Designing a nanobody against a HigA family antidote protein

The target is an addiction module antidote protein of the HigA family, from Rhodospirillales.

Target sequence: MARMGRRMHPGRVLREEYMEPMRLDATGLAQALGVPPSQIAPVIEDQGPMTSDLALRLARCFRTSPQFWLGLQTAYDLATTQARFGAEIEARVQPLAA

Starting nanobody, numbered sequentially rather than by an antibody scheme: QVQLVESGGGSVQAGGSLRLSCVASGDTGDVYSVGWFRQAPGKEREGVAALWVIDGETYYADSVKGRFTVSLDNAKNTVYLQMNSLKPEDTALYYCAAGQGLRGRRDIFSSMDYWGQGTQVTVSA

Predicted structure:
Amino acid sequence: MARMGRRMHPGRVLREEYMEPMRLDATGLAQALGVPPSQIAPVIEDQGPMTSDLALRLARCFRTSPQFWLGLQTAYDLATTQARFGAEIEARVQPLAA
Amino acid sequence: QVQLVESGGGSVQAGGSLRLSCVASGDTGDVYSVGWFRQAPGKEREGVAALWVIDGETYYADSVKGRFTVSLDNAKNTVYLQMNSLKPEDTALYYCAAGQGLRGRRDIFSSMDYWGQGTQVTVSA
């Protein structure tokens, strides 16, 4: 099942497409978003999930939709989970009878 | 590493409709934008319609707004261009394009990395 747009963590997009071109570091971004740096750092480092609160703040800040940030996270998580556990899930979980 | 193959071009009279298709194959996981460009003889290639894969937000050249619709079936790696109310001025070679970067979303038409061979659309008066 080939699908577009599934490999980038939202942190990579945030760093490479927004922060770096604007010369914005984690502290500067946290100030712009109105949050402590500890709340944004996991996302910037590809370690934490994109929360709905952060997606709304980023959408406001960078004039995107919040669905853009959540969609990146969802696509990444599905691809990662499929690769790691997909075969096990298909073996253990059966479709219910229609 | 991404191949794009267009189909659906042809000849039609003014006022008619055509639907172009573009099948993407290869390593498409890093593709984040898709769209359509066109080039008429003696003119520069221009962006026609495009969308961002993640949220489906679409962009159109002013000359085609309200007449053309771009869409993506991501399960089939297929991009469509529905062209309605066609005019002789729409006559061109139409190219499918795909981009692997998200470039701040300011100009999607500047972010394309892969190109198809093109399909001819001819609109007669």
């Amino acid at each position: 099942m080939a699908r577009m747009g599934r490999r980038m963590h939202p942190g990579r997009v945030l760093r490479e497409e927004y922060m770096e071109p604007m010369r914005l570091d984690a502290t500067g971004l946290a100030q712009a978003l109105g949050v402590p740096p500890s709340q944004i750092a996991p996302v910037i480092e590809d370690q934490g999930p994109m929360t709905s609160d952060l997606a709304l703040r980023l959408a406001r800040c960078f004039r995107t939709s919040p669905q853009f940030w959540l969609g990146l996270q969802t696509a990444y998580d599905l691809a990662t989970t499929q690769a790691r556990f997909g075969a096990e899930i298909e073996a253990r979980v059966q479709p219910l009878a229609a | 590493q991404v191949q794009l193959v267009e189909s659906g071009g042809g000849s039609v009279q003014a006022g008619g409709s055509l639907r172009l298709s573009c099948v993407a194959s290869g390593d498409t996981g890093d593709v984040y934008s898709v769209g359509w460009f066109r080039q008429a003889p003696g003119k520069e290639r221009e962006g026609v319609a495009a969308l961002w894969v993640i949220d489906g937000e679409t962009y159109y050249a002013d000359s085609v707004k309200g007449r053309f619709t771009v869409s993506l079936d991501n399960a089939k790696n297929t991009v469509y261009l529905q062209m309605n109310s066609l005019k002789p001025e729409d006559t061109a070679l139409y190219y499918c394009a795909a981009g692997q970067g998200l470039r701040g979303r300011r100009d999607i038409f500047s972010s394309m990395d892969y190109w198809g061979q093109g399909t001819q659309v001819t609109v007669s008066a």

Every structure and outcome described here is a computational prediction, not a measurement.

The first variant combines D27Q and G29F in the nanobody's CDR1 and ranks worse than the starting design. Originally, binder Asp27 forms a salt bridge with target Arg7, and the backbone of binder Gly29 hydrogen bonds to that of target Gly5 and Arg6. The variant cannot be placed reliably on the target, so either the lost charge or the added ring could be responsible. The starting design remains the running best.

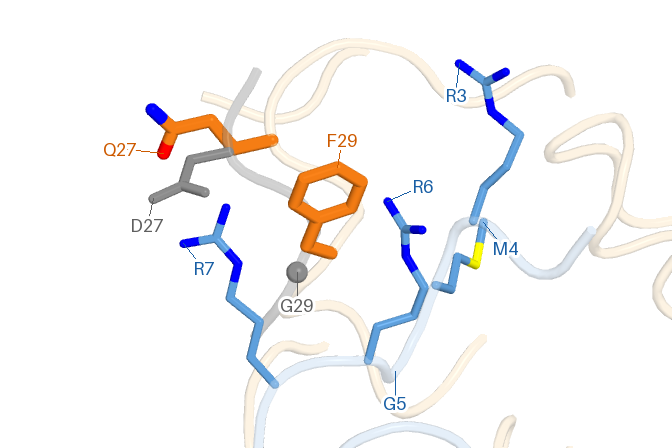
D27Q and G29F are shown near target Arg3 to Arg7, with old side chains in gray, new ones in orange and target residues in blue. In every panel, a dashed line is a polar contact in that particular model; the text counts only contacts that most of the models share.

Y32W, also in CDR1, ranks far worse. Binder Tyr32 rests against target Gly5, Met8 and Leu72 and hydrogen bonds to the backbone of target Arg7 and Met8. Tryptophan yields no dependable model of the complex. It is aromatic too, but its larger ring and lack of a hydroxyl probably prevent the same combination of packing and bonding.

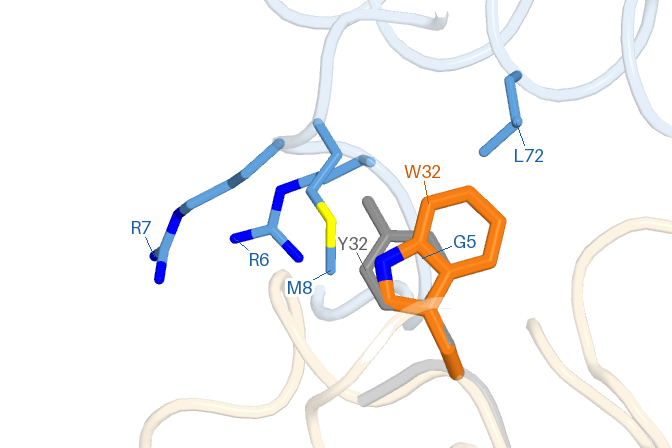
Y32W is overlaid on the earlier design's pose beside target Gly5, Arg7, Met8 and Leu72.

L102I, in CDR3, ranks better and becomes the running best. Binder Leu102 touches target Val13, Glu17 and Leu72, whereas Ile102 touches target Val13 and Phe68. Elsewhere, binder Ile54 loses contact with target Gly5. Leucine and isoleucine are the same size, so shape is the likely cause: branching nearer the backbone may suit this largely hydrophobic patch.

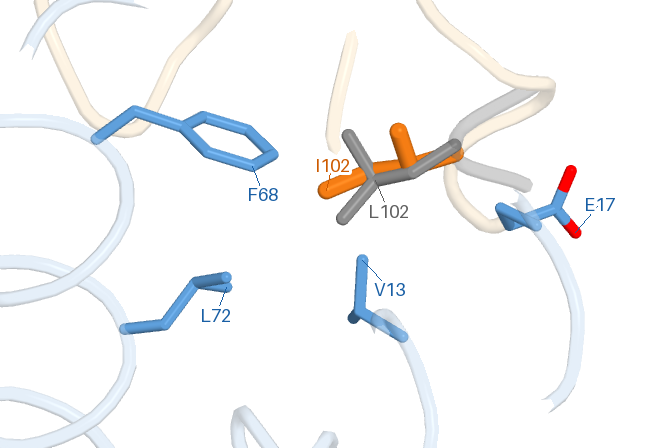
L102I is shown among target Val13, Glu17, Phe68 and Leu72.

With G101E added to that design, predicted affinity decreases. Binder Gly101 only grazes target Met8, while Glu101 puts a negative charge close to target Glu17. Repulsion between the carboxylates is a plausible explanation, and a restored contact between binder Ile54 and target Gly5 does not make up for the change.

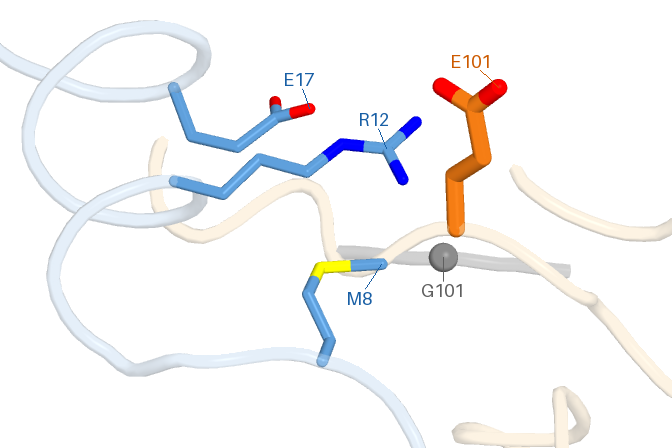
G101E is shown with target Met8, Arg12 and Glu17.

G104H ranks about the same as the running best and is not kept. Binder Gly104 lies at the fringe of target Glu17 and Tyr18, and His104 makes a backbone hydrogen bond to that glutamate. This part of CDR3 appears to have room for a ring without gaining anything from it.

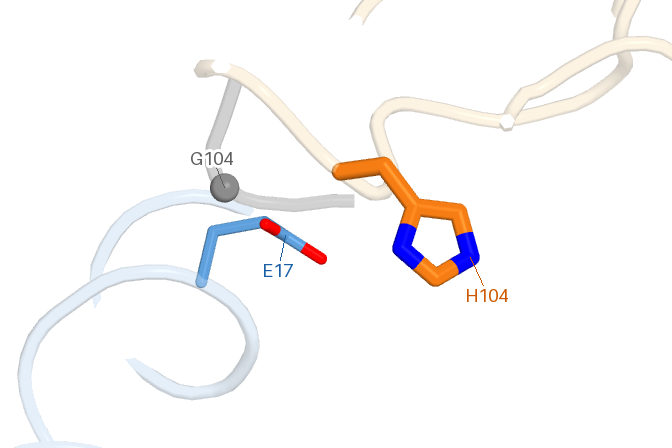
G104H is shown near target Glu17, with the old binder overlaid on the new pose.

Y32R is predicted to be very harmful. The binder gives up the ring that lies against target Gly5, Met8 and Leu72, along with the tyrosine's hydrogen bonds to the target backbone from Arg6 to Met8. No trustworthy binding arrangement emerges. Arginine can donate hydrogen bonds, but a flexible, positive side chain is probably a poor match for a site with hydrophobic walls and nearby arginines.

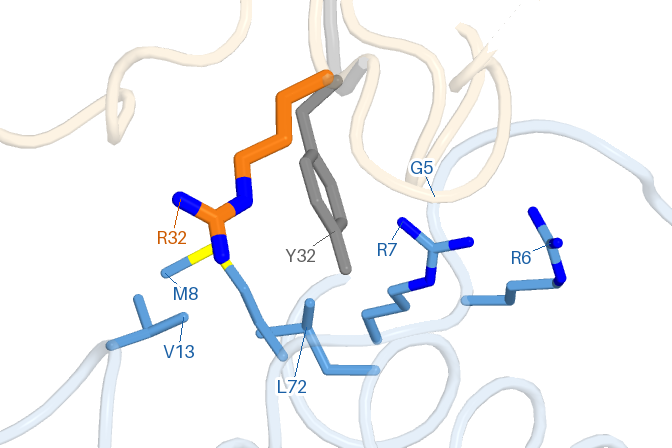
Y32R is overlaid on the earlier design's pose near target Gly5 to Met8, Val13 and Leu72.

The pair T28V and E57R ranks worse. In CDR1, binder Thr28 hydrogen bonds to the backbone of target Arg3, while Val28, lacking the hydroxyl, instead leans on target Ala2, Arg3 and Met4. In CDR2, binder Glu57 has no stable partner, and Arg57 merely brushes target Arg63, Thr64 and Ser65. Among other shifts, framework Asn74 loses its contacts with target Ala2 and Arg3. The decline cannot be assigned to either substitution alone.

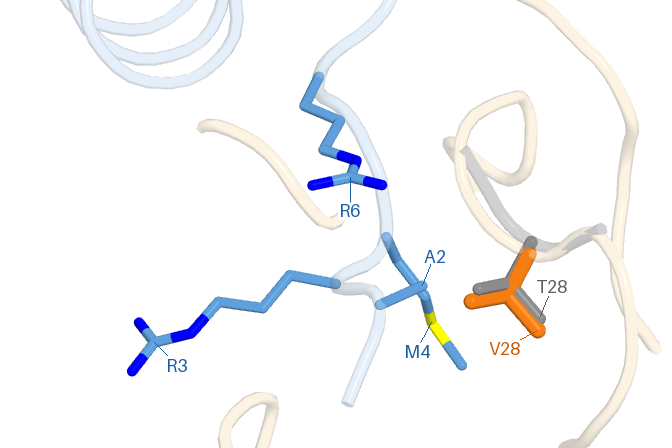
T28V is shown with target Ala2, Arg3, Met4 and Arg6.

G29A is predicted to be harmless but brings no gain, so it is not carried forward. Binder Ala29 keeps the backbone hydrogen bonds to target Gly5 and Arg6 and adds packing against target Arg6 and Arg7. The backbone pairing evidently does not require glycine.

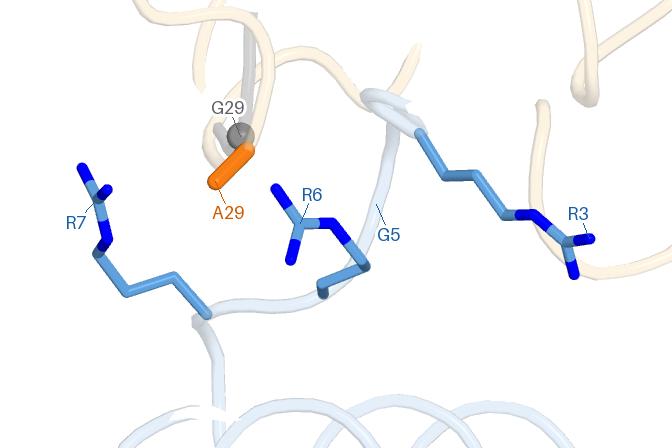
G29A is shown beside target Arg3, Gly5, Arg6 and Arg7.

R103K leaves predicted affinity essentially unchanged and is also set aside. Arginine and lysine at this CDR3 position both make only marginal contact with target Glu17, and both are positive, which may explain the tolerance. Some contacts of binder Thr28, Asn74 and Asn77 with target Ala2 and Arg3 come or go without apparent consequence.

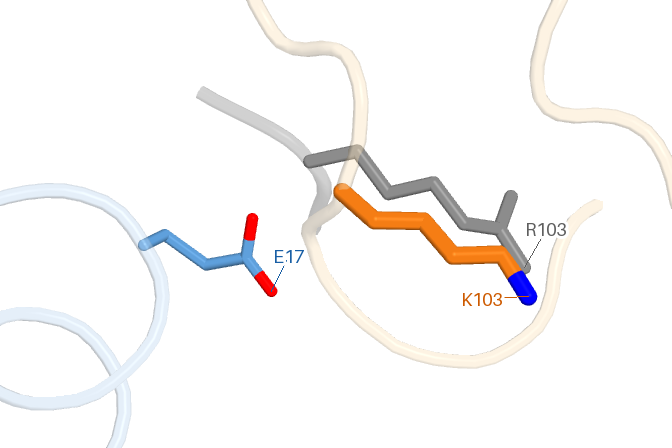
R103K is shown next to target Glu17.

I102A ranks far better and becomes the running best. Binder Ile102 contacts target Val13 and Phe68. Ala102 still reaches that valine and adds a backbone hydrogen bond to target Glu17. Its neighbors gain as well: binder Arg103 settles against target Phe68, and binder Gly104 makes a backbone hydrogen bond to target Tyr18. Binder Ile54 also regains target Gly5. A reasonable inference is that removing bulk lets CDR3 sit closer to the target's helices, so that a smaller side chain gives the whole loop a better fit.

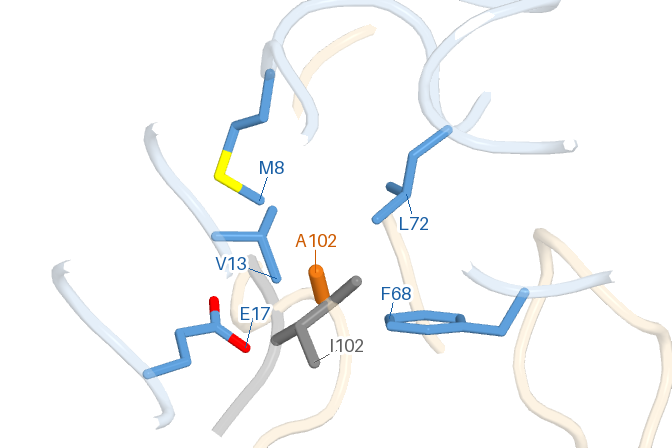
I102A is shown among target Met8, Val13, Glu17, Phe68 and Leu72.

Predicted affinity decreases sharply with Y32I. In the running best, binder Tyr32 still contacts target Gly5, Met8 and Leu72 and bonds to the target backbone, whereas the isoleucine variant has no reliably modelled position. Hydrophobicity alone seems insufficient here, since isoleucine supplies neither a flat ring nor a hydroxyl.

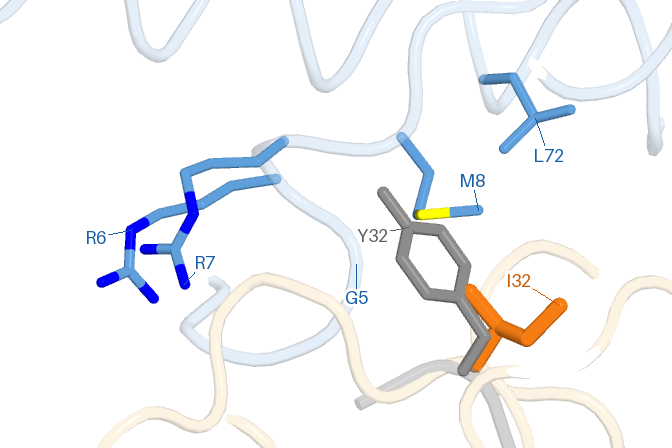
Y32I is shown with target Gly5 to Met8 and Leu72.

Together, G29E and V34G are predicted to be helpful, and both enter the running best. Binder Glu29 preserves the glycine's backbone hydrogen bonds to target Gly5, Arg6 and Arg7, forms salt bridges with both arginines, and lies against target Ala2 and Arg6. Binder Val34 touches target Met4, while Gly34 makes no lasting contact. Binder Thr28, Asn74 and Asn77 gain contacts with target Ala2, Arg3 and Met1, respectively. Charge complementarity is an attractive explanation, but neither substitution is tested alone, so the credit belongs to the pair.

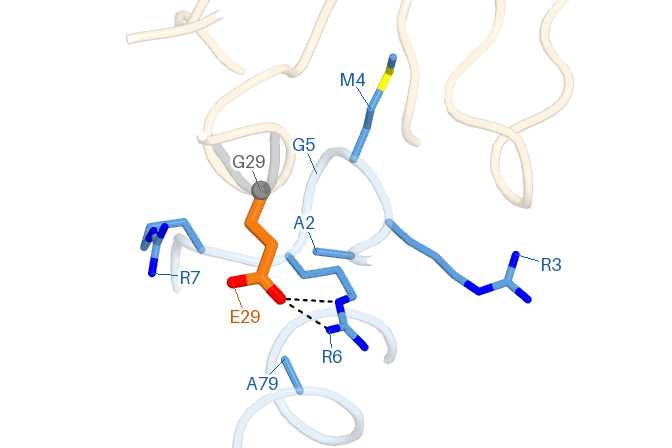
G29E is shown with target Ala2 to Arg7 and Ala79.

A variant carrying T28M and D30W ranks far worse. Binder Thr28 hydrogen bonds to the backbone of target Ala2, whereas Met28 only skims target Arg3, Met4 and Gly5. Binder Trp30 replaces the aspartate's salt bridge to target Arg7 with packing against target Arg7, Met8 and Arg12. Binder Glu29 and Asn77 also lose contacts at the target's N-terminus. The result suggests that extra nonpolar surface is a poor trade for polar interactions along this arginine-rich segment, although the two effects cannot be separated.

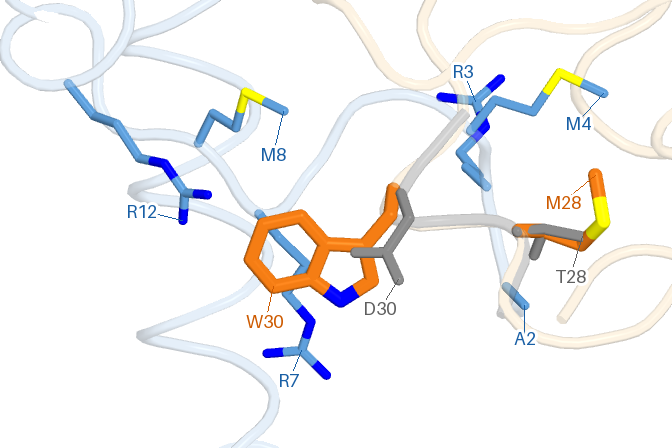
T28M and D30W are shown near target Ala2, Arg3, Met4, Arg7, Met8 and Arg12.

Combining T28L with A102F causes a large decrease in predicted affinity. Binder Leu28 touches target Met4 but gives up the threonine's hydrogen bond to target Ala2. Binder Phe102 presses against target Val13, Glu17 and Phe68 but lacks the alanine's backbone hydrogen bond to that glutamate. Binder Tyr32 loses target Leu72, and gains elsewhere, including a salt bridge from binder Asp27 to target Arg7, do not compensate. This fits a preference for little bulk at binder position 102, though T28L may contribute.

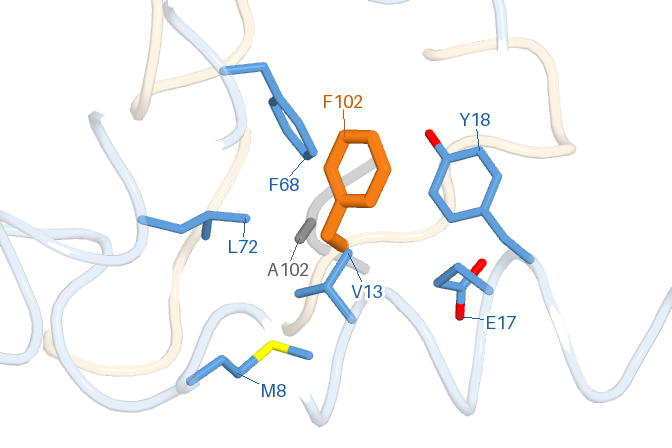
A102F is shown among target Met8, Val13, Glu17, Tyr18, Phe68 and Leu72.

Y32F with D55S ranks far worse. Phenylalanine keeps the ring of binder Tyr32 but removes the hydroxyl available for bonding to the backbone of target Arg7 and Met8. Serine is shorter than binder Asp55, which hydrogen bonds to target Ser65 and contacts target Gln67 and Phe68. The modelled complex is too uncertain to show new contacts, and either substitution could be costly.

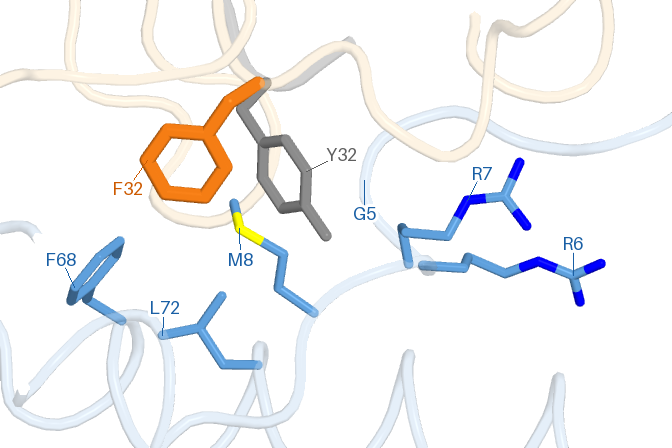
Y32F is overlaid on the earlier design's pose near target Gly5 to Met8, Phe68 and Leu72.

Pairing Y32F with I54F is predicted to be very harmful as well. In the running best, binder Ile54 nestles among target Gly5, Phe68, Gly71 and Leu72, where a phenyl ring may be too large. Again the variant has no dependable placement. The missing tyrosine hydroxyl is common to both Y32F variants and is a natural suspect, but neither isolates it.

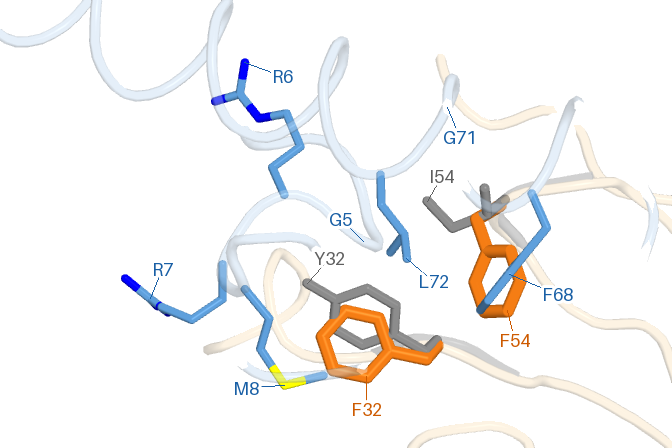
Y32F and I54F are overlaid on the earlier design's pose near target Gly5 to Met8, Phe68, Gly71 and Leu72.

With E29D and R105V, the design ranks far worse. Binder Asp29 keeps the salt bridge to target Arg6 but loses the one to target Arg7, along with the backbone bond to target Gly5 and the contact with target Ala2. In CDR3, binder Arg105 lies against target Tyr18 and Met22. Val105 retains both and adds target Pro21 and a backbone bond to target Glu17. Among other shifts, binder Thr28, Asp55 and Leu72 lose contacts with target Ala2, Gln67 and Met4, respectively. Aspartate's shorter reach may be the problem, but R105V cannot be cleared just because it adds contacts.

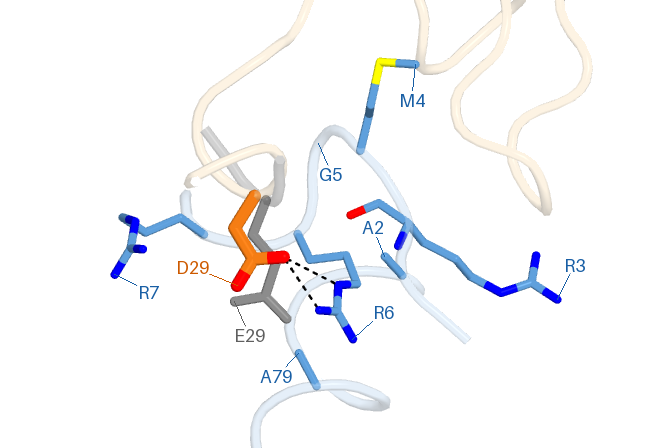
E29D is shown with target Ala2 to Arg7 and Ala79.

The best design overall carries G29E, V34G and L102A, the last reached by way of isoleucine. It ranks far better than the starting nanobody, and its interface is predicted with confidence.

Final sequence: QVQLVESGGGSVQAGGSLRLSCVASGDTEDVYSGGWFRQAPGKEREGVAALWVIDGETYYADSVKGRFTVSLDNAKNTVYLQMNSLKPEDTALYYCAAGQGARGRRDIFSSMDYWGQGTQVTVSA

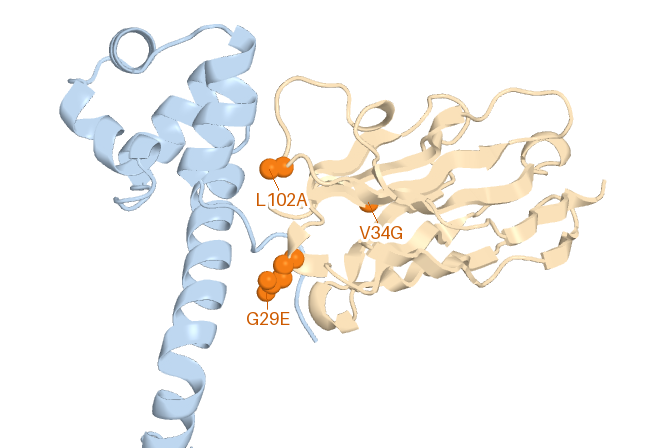
The final complex is shown with the target in pale blue, the binder in pale orange and the side chains that differ from the start as orange spheres.

The predictions favor a binder that pairs its CDR1 backbone with target Gly5 to Arg7 and meets the arginines there with acidic side chains, Glu29 and Asp30. Binder Tyr32 appears to be the anchor, combining a ring for packing with a hydroxyl for the target backbone, and every variant that replaces it ranks far worse. Binder Val31, Val53, Leu72 and Asn74 surround target Met4, while the contact from binder Val34 is dispensable, at least alongside G29E. The small polar Thr28, aliphatic Ile54 and hydrogen-bonding Asp55 of the binder are best retained, although the evidence for each comes from paired substitutions.

In CDR3, the predictions favor alanine at position 102, which seems to let the loop's backbone bond to target Glu17 and Tyr18 while binder Arg103 and Arg105 rest on nearby hydrophobic side chains. They argue against bulk at binder position 102, a negative charge at position 101 beside target Glu17, and exchanging the polar contacts of CDR1 for large hydrophobic groups.